Designing a minibinder against a nucleotidyltransferase domain-containing protein

The target is a nucleotidyltransferase domain-containing protein from Actinomycetes.

Target sequence: MREIVDATYGPVPVLREQFDGVEGIERVLIYGSWAARRAGEAGEFPNDIDVLVLGSAPRRVLVAIASEVGERLDVPVNVTRLSIEEWETDDPTPFVATLRSRPSFDVMTGNLHV

Starting binder: PSREELEAILRDLEAALRIAEALDEALQNLDERLERGGVPDKDVPAAVMAMPKIMFRIRRGIRRTREMIEEMS

Backbone model:
Amino acid sequence: MREIVDATYGPVPVLREQFDGVEGIERVLIYGSWAARRAGEAGEFPNDIDVLVLGSAPRRVLVAIASEVGERLDVPVNVTRLSIEEWETDDPTPFVATLRSRPSFDVMTGNLHV
Amino acid sequence: PSREELEAILRDLEAALRIAEALDEALQNLDERLERGGVPDKDVPAAVMAMPKIMFRIRRGIRRTREMIEEMS
């Protein structure tokens, strides 16, 4: 059940641990089906974890973290990087526009955006 | 599936993992150049950041196949 997974083996504590202290990270968001389920939207149990990292951390570091998190959680992890400027622009790409309009969960603050 | 079929599947998955690991290494070398060169993120091949998920799925397949073989013991 979601409650058991979230309390003990959920992705947030592992992601927070792995991204903590990494130079260049401004925010770490979970989006996609995981965030949608957390927000109460109906759907399948998430089959993977979609992570958006905002900032300038090197992609090599983010790839290594995605691999480590995936092994620990036994799920596929997708990671995408965007700069803060790309995320905050008034003229977003379709990808950014969609992410901003859909549920996301801030790993570091614990805030859920709906 | 028979034990022989599972063992063949396992060999194929193990070979696929070796190829994926080599590809990942090549993509990380490419990415180092792209990052140092200031290439905009939109121009970076999506495969660079997709490899963790791909390799995870191959490794999961290996683990599941090994478990099925062990259950036949």

All structures and outcomes here are computed rather than measured, so real binding may differ.

1. Q: With the starting binder as the template, what does R63K in its second helix do?

A: The mutant ranks lower. Binder Arg63 forms a salt bridge with target Asp74, whereas lysine finds no lasting partner, and binder Arg57 also slips off target Pro76. The charge is unchanged, so arginine's reach and broad guanidinium group probably matter.

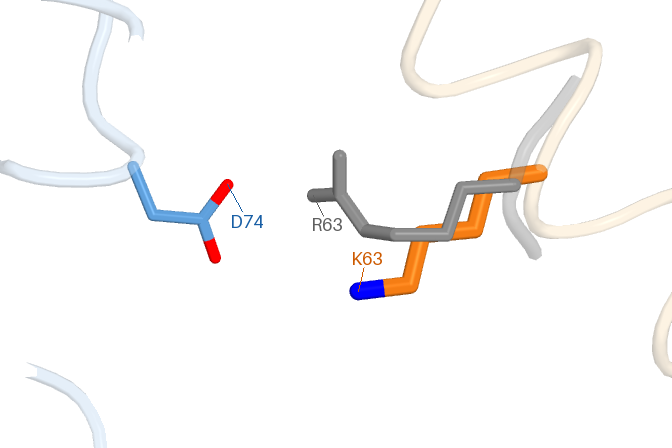
R63K beside target Asp74, with the old side chain gray, the new one orange and the target's residues blue. In every panel, a dashed line is a polar contact in that particular model; a bond that most other predictions lack is treated as absent in the text.

2. Q: How does F56K, also in the second helix, fare?

A: Computed binding goes down sharply. Binder Phe56 lies against target Gly70, Asp74, Val75 and Pro76, while the lysine mutant cannot be placed reliably. A flexible, charged chain seems a poor substitute for a ring on this largely nonpolar patch.

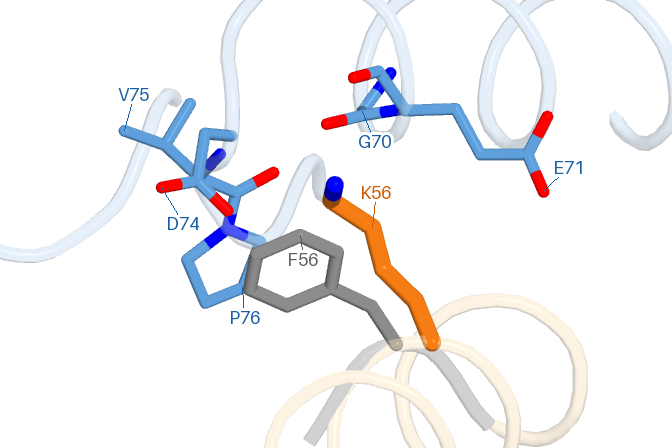
F56K laid onto the template's pose, with target Gly70, Glu71, Asp74, Val75 and Pro76.

3. Q: What about Q28E, in the first helix?

A: It ranks far worse. Binder Gln28 only grazes target Arg60 and Val63. Glutamate might be expected to pair with that arginine, yet no dependable arrangement of the complex emerges, leaving no contacts to explain the drop.

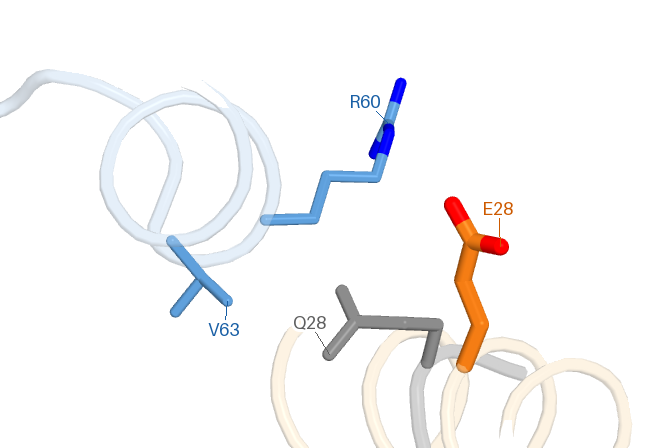
Q28E near target Arg60 and Val63.

4. Q: What does Q28V do at the same position?

A: This mutant ranks higher and becomes the template. Binder Val28 rests against target Arg60, suggesting that a compact nonpolar group suits the hydrocarbon stem of that arginine. Elsewhere, binder Glu35 and Val44 lose their contacts with target Arg59, while binder Asp41 is no longer close to the like charge of target Glu86, which may also help.

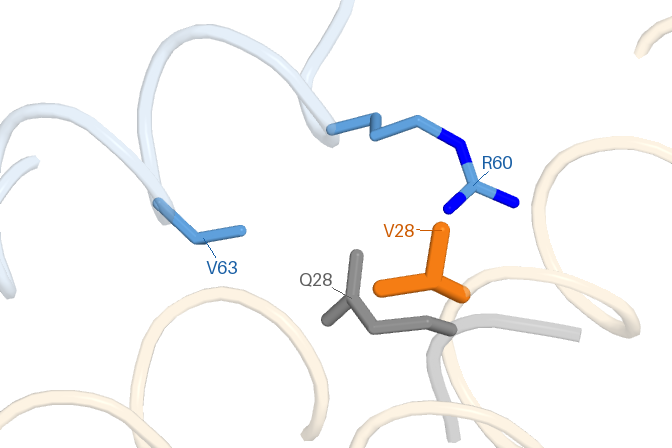
Q28V with target Arg60 and Val63.

5. Q: With Val28 in the binder, what follows from F56V?

A: The replacement is predicted to be very harmful. Valine still meets target Gly70, Val75 and Pro76 but misses Asp74, and binder Lys53 loses its salt bridge to target Asp48. Added packing by binder Met49, Pro52 and Arg57 does not compensate. Valine may be too short to fill the site without shifting the helix.

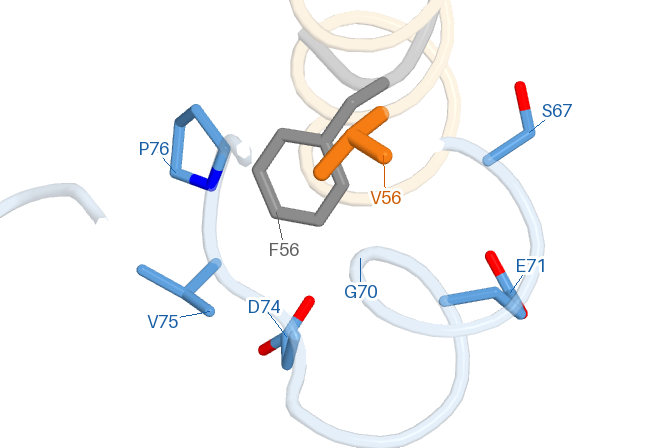
F56V among target Ser67, Gly70, Glu71, Asp74, Val75 and Pro76.

6. Q: What happens with P52Y, a turn earlier in the second helix?

A: It ranks far lower. Binder Pro52 nestles against Val63 and Ala66 on a target helix, and with tyrosine the binder has no convincing placement. The likely reason is that a large ring lacks room where the helices come so close.

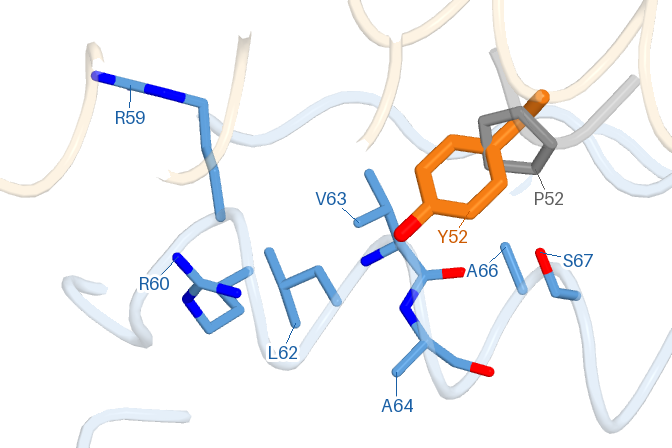
P52Y laid onto the template's pose, with target Arg59, Arg60, Leu62, Val63, Ala64, Ala66 and Ser67.

7. Q: How does F56L compare with the template?

A: It ranks about the same, and the template keeps Phe56. Leucine covers target Gly70, Val75 and Pro76 and trades Asp74 for Glu71, while binder Val48, Met49 and Pro52 gain packing. A sufficiently large hydrophobic side chain apparently serves here without being aromatic.

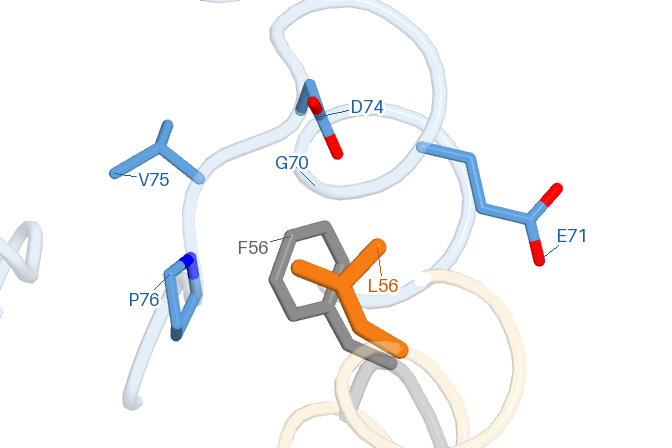
F56L among target Gly70, Glu71, Asp74, Val75 and Pro76.

8. Q: What is the effect of R63Y?

A: Computed binding goes down steeply. Tyrosine cannot reproduce the salt bridge from binder Arg63 to target Asp74, and the mutant's position on the target becomes uncertain. Together with the lysine result, this suggests that both charge and shape count here.

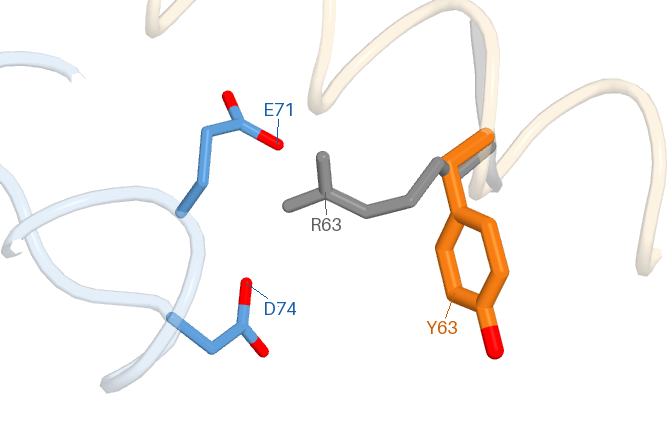
R63Y laid onto the template's pose, with target Glu71 and Asp74.

9. Q: And what of R57Y, in the same helix?

A: It is predicted to be helpful, and Tyr57 joins Val28 in the template. Binder Arg57 only brushes target Pro76, whereas tyrosine settles against it. Aromatic rings often stack well on proline, which plausibly explains the gain. Binder Glu35 also recovers its salt bridge with target Arg59.

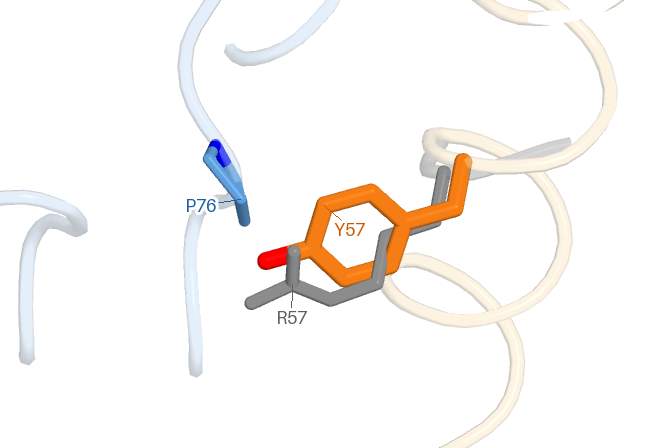
R57Y beside target Pro76.

10. Q: Back in the first helix, how does D24S fare?

A: The mutant ranks better, so Ser24 is carried forward too. Binder Asp24 has no stable contact with the target, and serine merely skims target Val63. The contacts do not explain the gain, though removing a charge near a nonpolar residue may contribute.

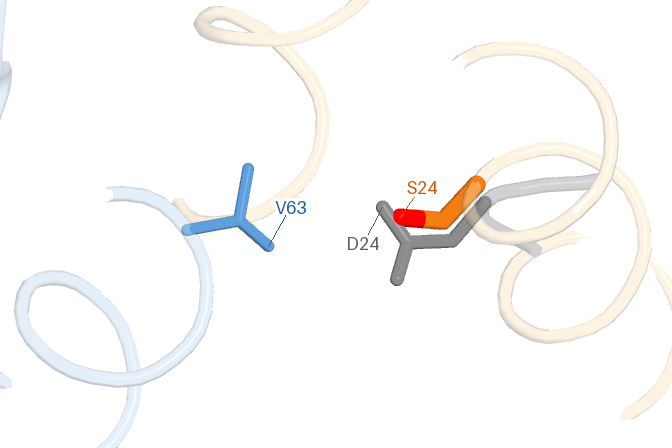
D24S near target Val63.

11. Q: What does F56L do on this template?

A: It is predicted to be harmless but no better, so binder Phe56 stays. Leucine holds target Val75 and Pro76 and adds Glu71, giving up Gly70 and Asp74. Binder Pro52 reaches target Ser67, binder Arg59 pairs with target Glu71, and binder Arg60 hydrogen-bonds to the backbone of target Asp74. These gains and losses may roughly cancel.

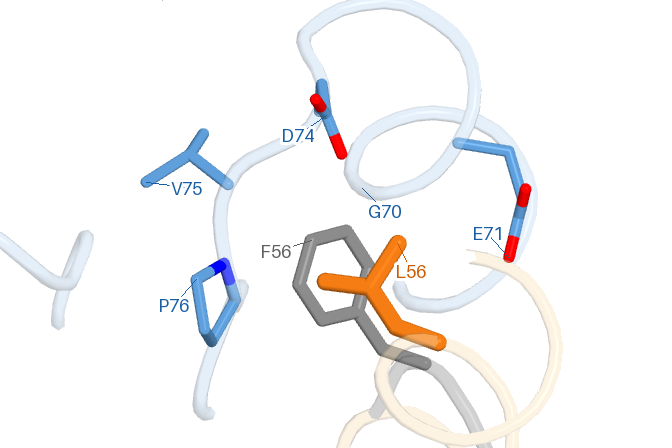
F56L with target Gly70, Glu71, Asp74, Val75 and Pro76.

12. Q: How does F56V behave in the same setting?

A: It ranks worse. Valine keeps target Gly70, Val75 and Pro76, but the salt bridge from binder Lys53 to target Asp48 disappears again. New links from binder Arg60 to target Asp74, and from binder Pro52 to target Ser67, do not rescue it. Leucine preserves the Lys53 bridge, which may be part of the difference.

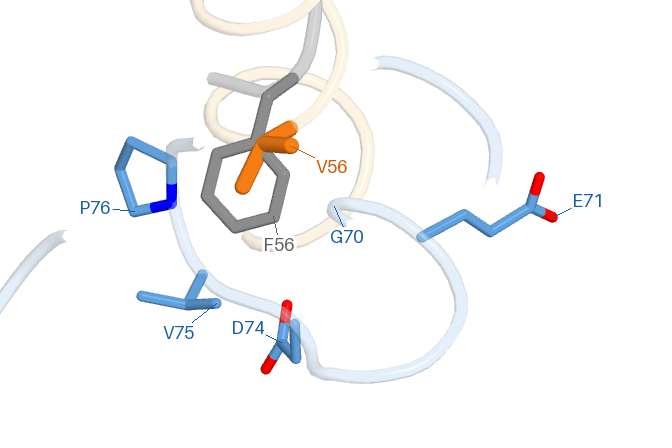
F56V with target Gly70, Glu71, Asp74, Val75 and Pro76.

13. Q: What comes of D31A, in the first helix?

A: Computed binding goes down. Binder Asp31 forms a salt bridge with target Arg59, which alanine hardly reaches, and binder Met49 loses its packing against the same arginine. The aspartate may both attract that side chain and hold it in place for the methionine.

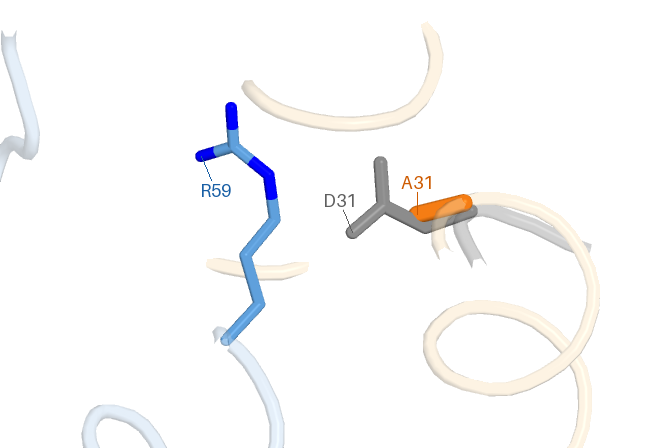
D31A beside target Arg59.

14. Q: Where does R59K, in the binder's second helix, rank?

A: It ranks about level with the template and is not kept. Binder Arg59 has only glancing contact with target Ser67 and Glu71, while lysine makes a salt bridge with Glu71. An ion pair at the rim may bring little because water competes for both charges.

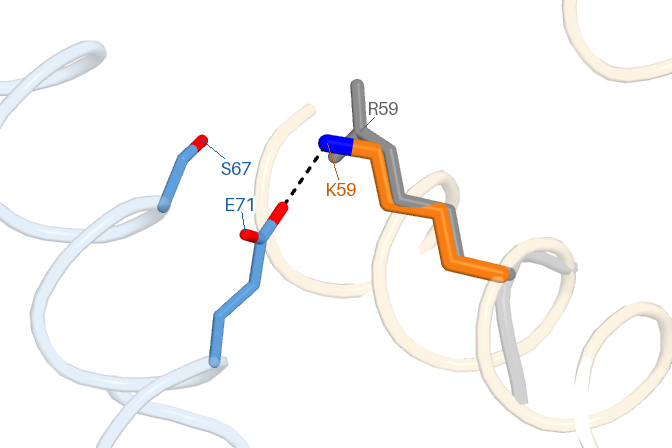
R59K near target Ser67 and Glu71.

15. Q: What happens with V28E?

A: Computed binding is essentially unchanged, and the template retains Val28. Like valine, glutamate leans on target Arg60, and it adds a salt bridge there and contact with target Val63. The cost of partly burying a charge may offset these gains. Glutamate ranks far worse in the starting binder, so its effect seems to depend on the surrounding sequence.

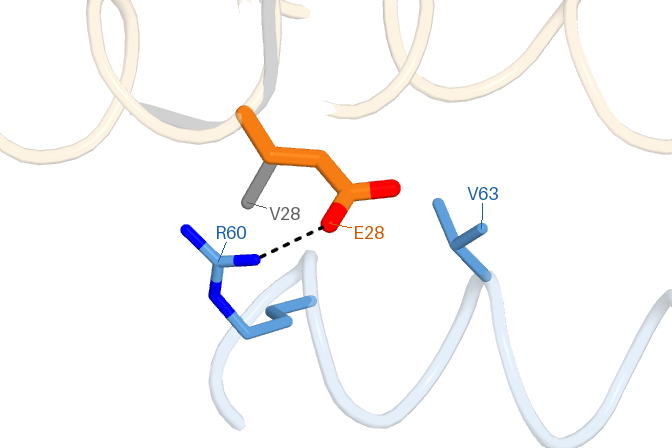
V28E with target Arg60 and Val63.

16. Q: How does P52V fare?

A: This replacement is predicted to be harmful. Valine keeps proline's contact with target Val63 but loses Ala66. Binder Met49 also leaves target Arg59, Leu62 and Val63 and picks up Asn78. A branched side chain probably disturbs the close fit between the helices.

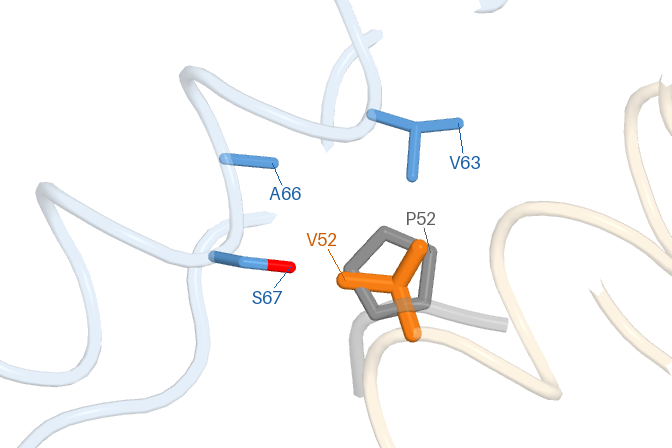
P52V near target Val63, Ala66 and Ser67.

17. Q: What does F56K do on the current template?

A: The mutant ranks lower. Lysine touches target Gly70, Asp74, Val75 and Pro76, as phenylalanine does, and forms salt bridges with Glu71 and Asp74. Binder Arg60 also gains a hydrogen bond to the backbone of target Asp74. These polar additions apparently cannot make up for burying a hydrophobic ring.

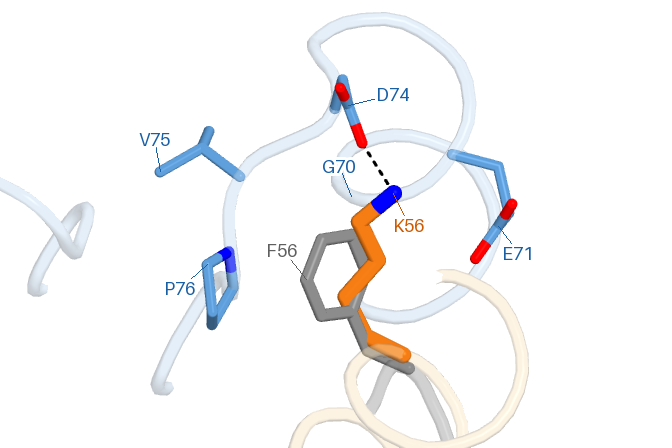
F56K among target Gly70, Glu71, Asp74, Val75 and Pro76.

The best design overall is mutant 10, which carries D24S + Q28V + R57Y. It ranks far higher than the starting binder, and its interface is predicted with confidence.

Final binder: PSREELEAILRDLEAALRIAEALSEALVNLDERLERGGVPDKDVPAAVMAMPKIMFYIRRGIRRTREMIEEMS

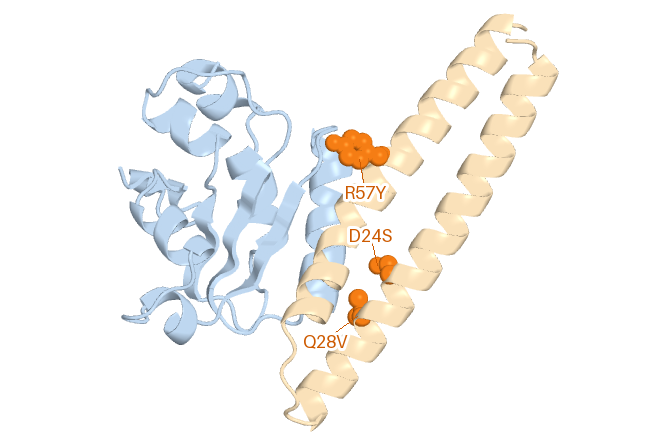
The whole final complex, with the target pale blue, the binder pale orange and the side chains that differ from the start as orange spheres.

What does this target want from a binder? The predictions favor a nonpolar strip along the binder's second helix. Binder Met49 lies across target Arg59, Leu62, Val63 and Val79, and a compact proline at binder position 52 fits against target Val63 and Ala66. Phenylalanine or leucine at binder position 56 covers target Val75 and Pro76, and tyrosine at position 57 adds a ring against that proline.

Around the strip, the predictions favor particular salt bridges: binder Asp31 with target Arg59, binder Lys53 with target Asp48, and binder Arg63 with target Asp74. In the binder's first helix, they prefer serine to aspartate at position 24 and valine to glutamine at 28, where glutamate also serves in the final setting. Binder Glu25, Asn29 and Glu32 engage target Arg60, and binder Glu35 pairs with target Arg81, although no mutant tests these positions.

The replacements to avoid, by the same predictions, are valine or lysine at binder position 56, valine or tyrosine at 52, alanine at 31, and tyrosine or even lysine at 63. An extra salt bridge is no guarantee of better computed binding, especially when it costs hydrophobic packing.